# Point mutations in a nanobody designed against a bacterial FMN-binding domain-containing protein

The target was an FMN-binding domain-containing protein from bacteria.

Target sequence: MSWVRYTVPAAAILSAASPAYAVRYLSIEEAQKEAFPSATHFSEVQTGRVWKAEAAGKVVGFFVFDRVVGKHLFIDYAVALTPAGAVHKVEILEYRESYGGEIRSSSWLAQFAGKTSSSALKINGDIRNIAGATLSSTHVTEGVKRILAAYGNRLR

Starting nanobody, numbered sequentially rather than by an antibody scheme: QLQLVESGGGLVQAGGSMRLSCAASGSISSTNAGWHRQAPGKQRELVAAILWDTIYYDDSVKGRFTISRDNTKNTVYLQMNSLKVEDTAVYYCARDEVRSGTATLYWGQGTQVTVSS

Folding the sequences together gives this model.
């Protein structure tokens, strides 16, 4: 049994096994509150993708939901940005494969704090690899780089 | 209620082409779409996806398959060229919706693609 959020249509009952090892750690709302515990309001800047976080009417940052592929299945993660567009926090929301979940390690994720659109964001450069999780760690790192290129200088 | 209706599967000879379609019957707030496949005895794997501004392909299908989306028809396509026997699988369309702090994946019923040698 899996609590993975795959919606299976009633007409498509297949013999395929649900991913027994998929784990949802955080909803988007939970991840937003972890990233910005002082925030009182989240409003969508881009529907289902980017939220502005505010505390007492002041912008405290931005929350970007994103998705990359590990080996075969999606990794749901988020990048919280400071008002200036640097990484505040990276959070793994849902991981769906049996290997590579070590990318949820807080010490590994903390490496992204302070990265900007000018940062290298390269495995075995400014971001250390995780043995046994190279595809997932590389793809999350590339995803963070794409988010910074797209939003790091655009959200004000 | 969102429903995904898949079409286009069937039998095709190796080297042939096939296009799968996935039409959504309701409103979808997310632009994300994907095609997964599952061969007998194997786990389901992502084949191709549109993830906002990024298009992903599995290495086994790069250069042969093309995912596309027609927003006016709310339909996602998978054009499959140069088909190989190992592409034989049930293919599933996936779309998601982000609502009330939750991302939910919706799946089609699956369509069989069989590639004969």
């Amino acid at each position: 049994m899996s609590w993975v959020r795959y919606t299976v249509p009633a007409a498509a009952i297949l013999s395929a096994a649900s991913p027994a090892y998929a784990v949802r750690y955080l909803s988007i709302e939970e991840a937003q509150k972890e990233a910005f515990p002082s925030a009182t309001h989240f409003s969508e800047v881009q529907t289902g993708r980017v939220w502005k976080a505010e505390a007492a009417g002041k912008v405290v940052g931005f929350f970007v939901f994103d998705r990359v592929v590990g080996k075969h299945l999606f990794i749901d993660y988020a990048v919280a940005l400071t008002p200036a567009g640097a990484v505040h926090k990276v959070e793994i929301l849902e991981y769906r494969e049996s290997y590579g979940g070590e990318i949820r390690s807080s010490s590994w994720l903390a490496q992204f704090a302070g990265k900007t659109s000018s940062s290298a964001l390269k495995i075995n450069g400014d971001i250390r690899n995780i043995a046994g999780a190279t595809l997932s760690s590389t793809h999350v790192t590339e995803g963070v780089k794409r988010i910074l290129a797209a939003y790091g200088n655009r959200l004000r | 209620q969102l429903q995904l209706v898949e079409s286009g599967g069937g039998l095709v000879q190796a080297g042939g082409s096939m296009r799968l379609s996935c039409a959504a019957s309701g409103s979808i707030s997310s632009t994300n779409a994907g095609w997964h496949r599952q061969a007998p005895g194997k786990q389901r794997e992502l084949v191709a996806a549109i993830l906002w501004d990024t298009i992903y392909y599995d290495d086994s299908v790069k250069g042969r398959f093309t995912i596309s989306r027609d927003n006016t028809k709310n339909t996602v396509y998978l054009q499959m060229n140069s088909l190989k026997v190992e592409d034989t699988a049930v293919y599933y369309c996936a779309r998601d919706e982000v609502r009330s702090g939750t991302a939910t994946l919706y799946w089609g019923q699956g369509t069989q693609v069989t590639v004969s040698s």

All structures and binding effects described here were computed, and none was measured.

## Step 1: W52F

W52F, in the binder's CDR2, was predicted to improve binding. Tryptophan had rested against target R49, F65, D66 and R67, and phenylalanine kept all but R67. The pose shifted, bringing binder L51 against target V68 and binder H36 and L46 to target H72, while binder V98 left target I28 and F65. The smaller ring may have let its neighbors settle closer. This design became the baseline.

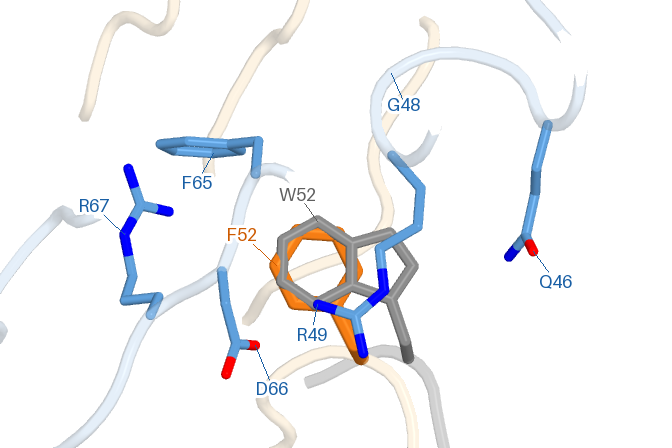
W52F beside target R49, F65, D66 and R67, with the old side chain in gray, the new one in orange and target residues in blue. The close-ups each come from a single predicted structure, whose polar contacts are dashed; a bond that most other predictions lack is treated as absent in the text.

## Step 2: S29F

S29F, in CDR1, gave a predicted gain. Serine had made no lasting contact, whereas phenylalanine lay against T47 in a target loop. The added surface plausibly outweighed the loss of backbone hydrogen bonds from binder G101 to target I28 and E29. The mutation was carried forward.

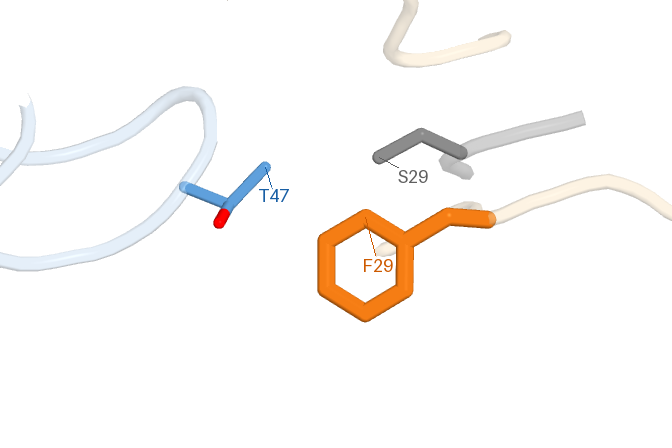
S29F shown with target T47.

## Step 3: L105D

With L105D in CDR3, the nanobody was less likely to bind, by the model. Leucine's packing against target R67 and F74 gave way to salt bridges with target R67 and R96. The binder moved, and its framework residues E45 and L46 lost contacts with target H72, although its V98 and G101 gained contacts elsewhere. Charge pairing apparently could not replace the nonpolar packing. L105 was retained.

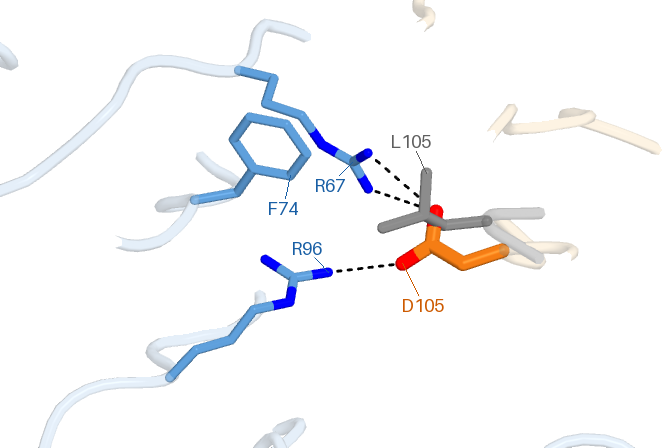
L105D among target R67, F74 and R96.

## Step 4: T54E

The CDR2 mutation T54E produced a predicted loss. Threonine had hydrogen-bonded to R146 in a target helix, while glutamate, in a shifted pose, only rested against it. Losing that bond may have contributed, despite a new contact between binder N32 and target R67. The baseline was unchanged.

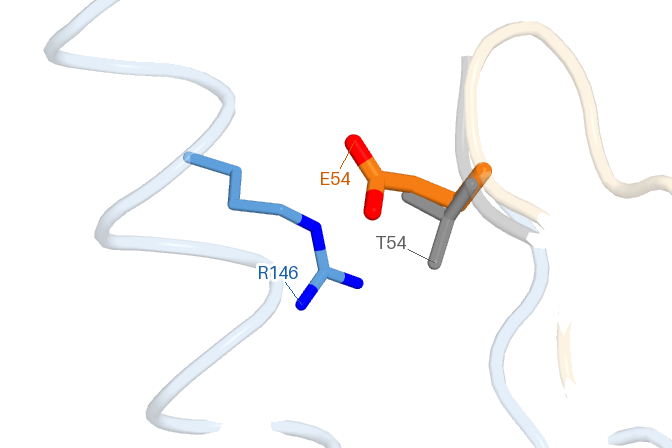
T54E next to target R146.

## Step 5: L51I

The L51I variant, altered in CDR2, was predicted to bind far worse. Leucine had touched target R67, V68 and F74, but isoleucine no longer reached V68. The pose changed, and binder T54 lost its hydrogen bond to target R146. Because these side chains are isomers, shape was the likely cause: isoleucine branches closer to the backbone. Leucine stayed.

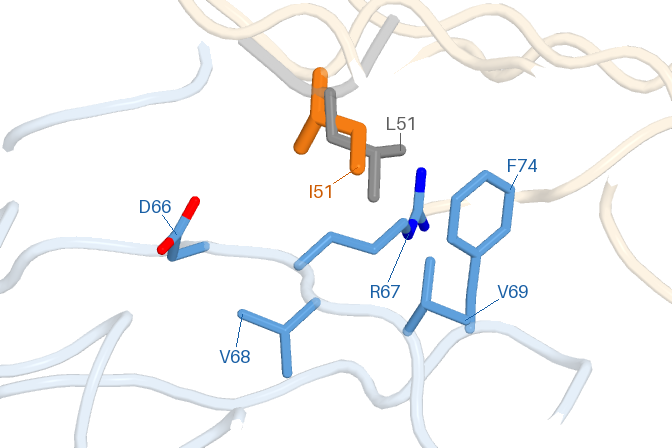
L51I with target R67, V68, V69 and F74.

## Step 6: T54W

T54W made binding less likely in the model. Tryptophan exchanged threonine's hydrogen bond to target R146 for packing against target V68 and R146. As the binder shifted, its L51 lost target V68 and its L46 stopped packing against target H72. The bulky ring may have made its contacts at its neighbors' expense, and it was not kept.

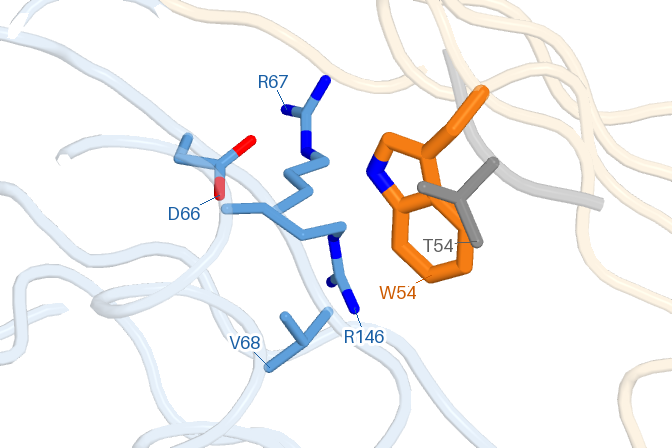
T54W near target V68 and R146.

## Step 7: T31N

A predicted gain followed from T31N in CDR1. Threonine had lacked a consistent partner, but asparagine hydrogen-bonded to the backbone of target T47 and G48. Its longer, amide-bearing side chain seemed well suited to the exposed backbone of this loop. In the adjusted pose, binder V98 also met target I28, W51 and F65. T31N joined W52F and S29F in the baseline.

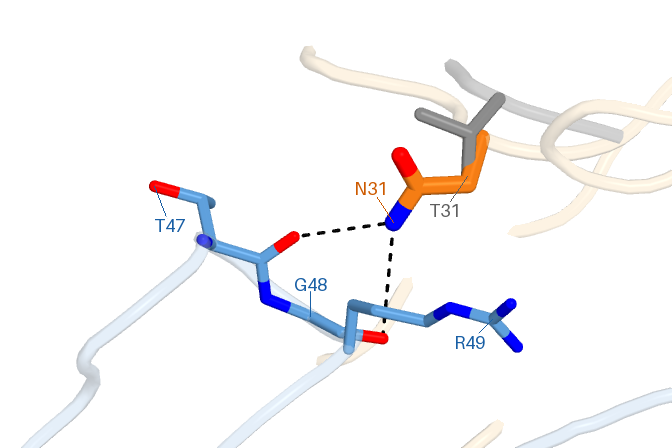
T31N alongside target T47, G48 and R49.

## Step 8: D96R

D96R, in the binder's CDR3, caused a large predicted loss. Aspartate had formed a salt bridge with target R67. With arginine, the binder could not be placed reliably, so no new contacts could be assigned. The charge reversal probably turned attraction to target R67 into repulsion. Aspartate was retained.

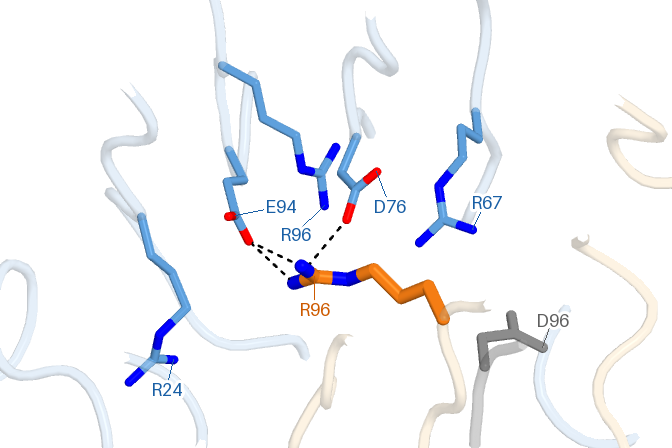
Binder mutation D96R with target R24, R67, D76, E94 and R96.

## Step 9: L105I

With L105I, the design was predicted to bind better. Isoleucine lay against target R67 and F74, as leucine had. Elsewhere, binder H36 lost its packing with target F74, and binder E45 and L46 lost contacts with target H72. The contacts did not explain the gain. L105I was added to the baseline.

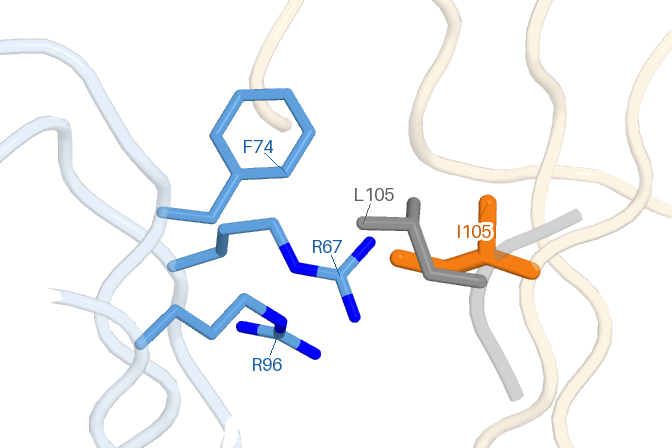
L105I beside target R67, F74 and R96.

## Step 10: L51P

L51P left the nanobody far less likely to bind, by the model. Leucine had been seated against target R67, V68 and F74, and the proline variant had no dependable binding geometry. Proline has less reach, constrains the backbone and lacks an amide hydrogen, any of which could have disturbed CDR2. The mutation was discarded.

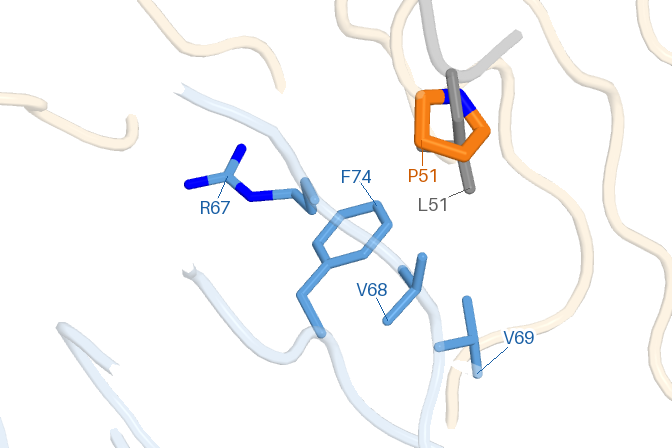
L51P shown with target R67, V68, V69 and F74.

## Step 11: A103V

Predicted binding was essentially unchanged by A103V in CDR3. Alanine had touched target F65 and hydrogen-bonded through its backbone to target R24, whereas valine touched target I28 and F65. Binder D53 gained a salt bridge with target R49, and binder I105 lost target R67. These exchanges seemed to cancel, and the baseline kept alanine.

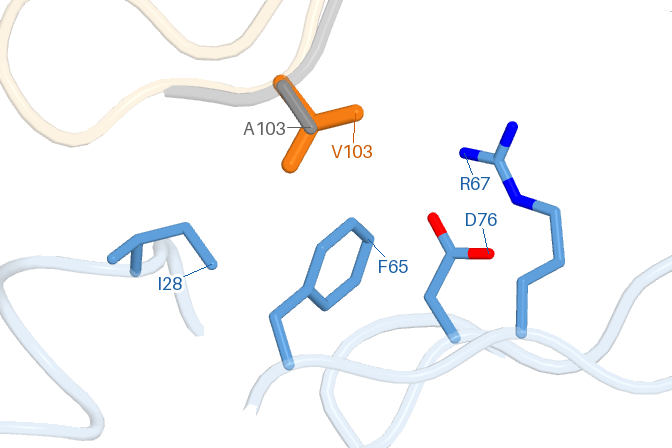
A103V near target I28, F65 and R67, with the old binder superimposed on the new pose.

## Step 12: G101N

G101N, also in CDR3, brought a large predicted loss. Glycine's backbone had hydrogen-bonded to that of I28 and E29 in a target helix, but asparagine merely leaned on these residues. The pose shifted, costing contacts between binder F52, V98 and A103 and target R67, I28 and R24, respectively. Glycine's small size and flexibility probably permitted the close backbone approach, and it was retained.

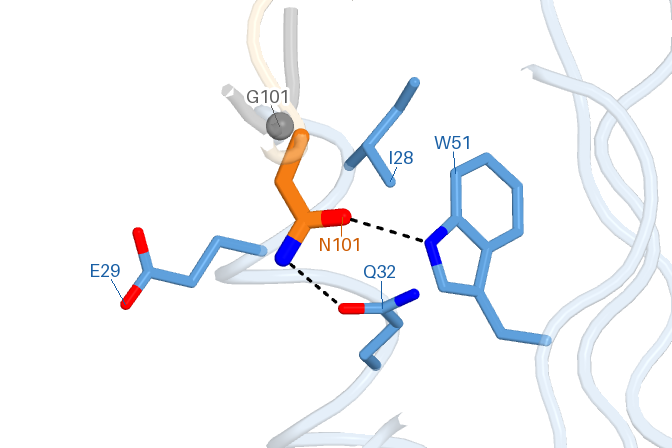
G101N with target I28, E29, Q32 and W51.

## Step 13: F52Y

The F52Y variant was predicted to bind much worse. In the baseline, phenylalanine contacted target R49, F65, D66 and R67, of which tyrosine kept only R49 and D66. The binder moved, regaining some framework contacts, but its N31 lost the hydrogen bonds to target T47 and G48 and its T54 left target R146. The site seemed unable to accommodate the added hydroxyl without displacing the binder. F52 stayed.

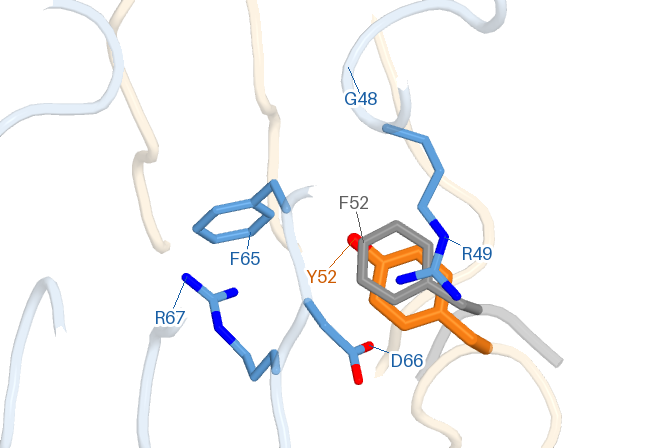
F52Y among target R49, F65, D66 and R67.

## Step 14: T102A

The model rated T102A, in CDR3, less likely to bind. Threonine had only grazed target R24 and S27, and alanine made similarly faint contact with target R24 and I28. Such marginal contacts offered no clear explanation. The baseline stood.

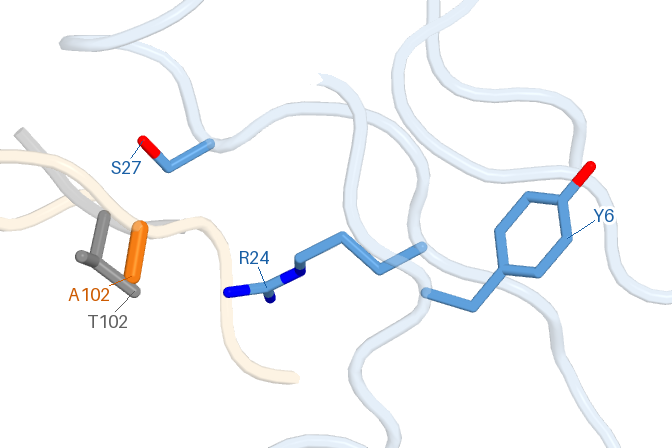
T102A near target Y6, R24 and S27.

## Step 15: T54E

T54E, now tested on a baseline containing T31N and L105I, gave a large predicted loss. Threonine had rested against target R146, and glutamate kept that contact and added a salt bridge, with a shift in pose. The contacts did not account for the loss, but an apparently complementary charge was again of no predicted benefit. Threonine remained.

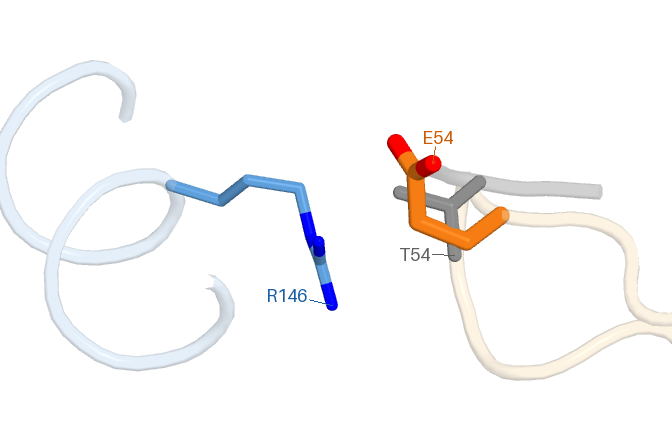
T54E shown with target R146.

## Step 16: L51M

With L51M, the nanobody was predicted to bind worse. Methionine preserved leucine's contacts with target R67, V68 and F74 and also reached target V69. Binder I105 lost target R67, while binder N32 gained it and binder D53 paired with target R49. Together with L51I and L51P, this suggested that leucine's particular shape mattered more than extra reach. The mutation was not adopted.

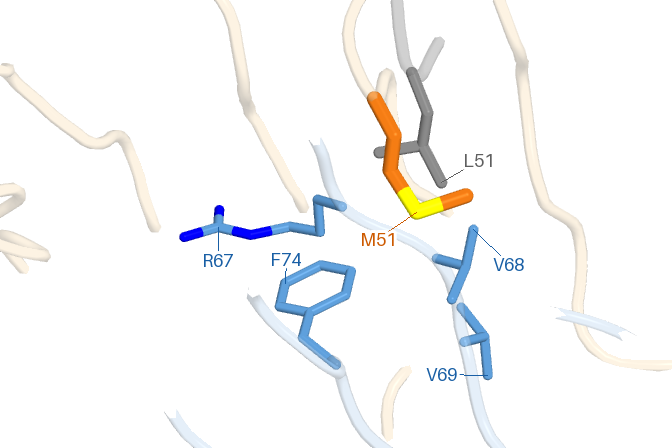
L51M beside target R67, V68, V69 and F74.

## Step 17: F52D

F52D made the design much less likely to bind, by the model. The ring's packing against target R49, F65, D66 and R67 was replaced by a salt bridge to R49, which put aspartate near the likewise negative D66. In the altered pose, binder N31 lost its bonds to target T47 and G48, and binder G101 its bond to target E29. Lost packing and repulsion probably both contributed. Phenylalanine was kept.

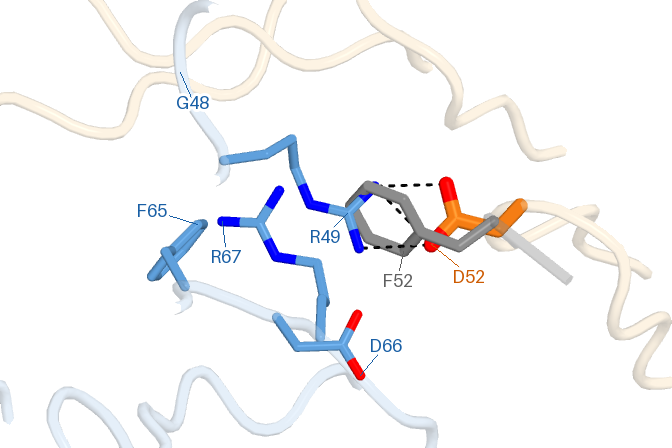
F52D with target R49, F65, D66 and R67.

## Step 18: N31I

N31I resulted in a large predicted loss. Asparagine had hydrogen-bonded to the backbone of target T47 and G48, whereas the nonpolar isoleucine only touched G48. The pose shifted, and binder V98 came away from target I28, W51 and F65. This reversed the contact gains of T31N, suggesting that the amide helped position CDR3 as well as CDR1. Asparagine was retained.

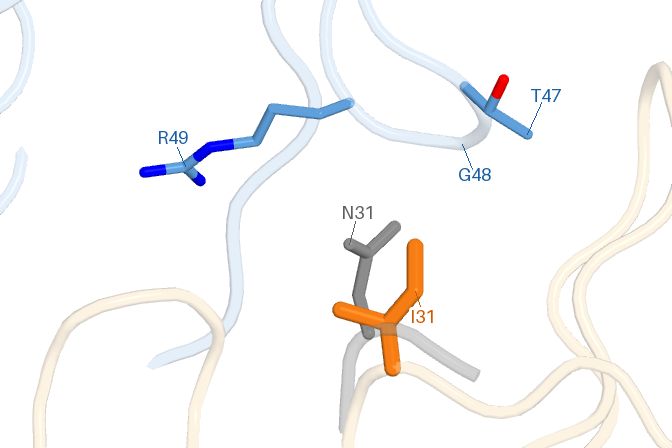
N31I alongside target T47, G48 and R49.

## The design with S29F, T31N, W52F and L105I

The best design was the baseline established in step 9, carrying S29F, T31N, W52F and L105I. It was predicted to bind far better than the starting nanobody, and its interface was modelled with confidence.

Final sequence: QLQLVESGGGLVQAGGSMRLSCAASGSIFSNNAGWHRQAPGKQRELVAAILFDTIYYDDSVKGRFTISRDNTKNTVYLQMNSLKVEDTAVYYCARDEVRSGTATIYWGQGTQVTVSS

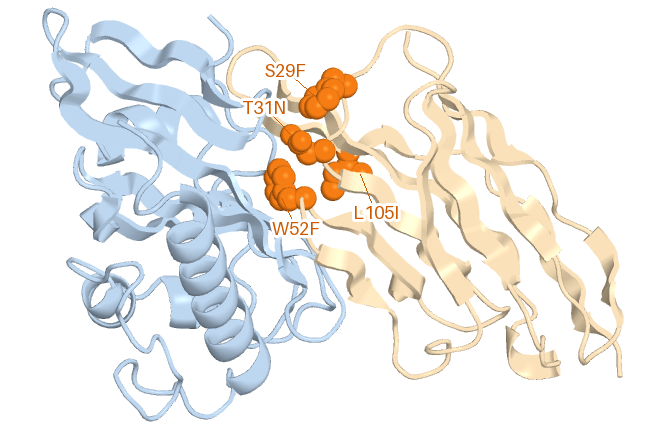
The whole final complex, with the target in pale blue, the binder in pale orange and side chains that differ from the start as orange spheres.

## What the predictions favored

The modelled interface centered on the target's strand residues F65 to V69 and F74. Against them, the predictions favored precisely shaped nonpolar side chains on the binder: leucine at 51, phenylalanine at 52 and isoleucine at 105, together with aspartate at 96 to pair with target R67. Binder L46, A49, Y56 and V98 added packing but were never varied.

Around this center, the predictions favored binder residues that engaged the target's backbone: asparagine at 31 for target T47 and G48, and glycine at 101 for target I28 and E29. They also preferred phenylalanine at binder position 29 and threonine at 54 and 102, while 103 accepted alanine or valine.

The binder changes to avoid, by the model, were a positive charge at 96, acidic residues at 52, 54 or 105 even where salt bridges formed, larger side chains at 52, 54 or 101, a nonpolar replacement at 31, and even close relatives of leucine at 51.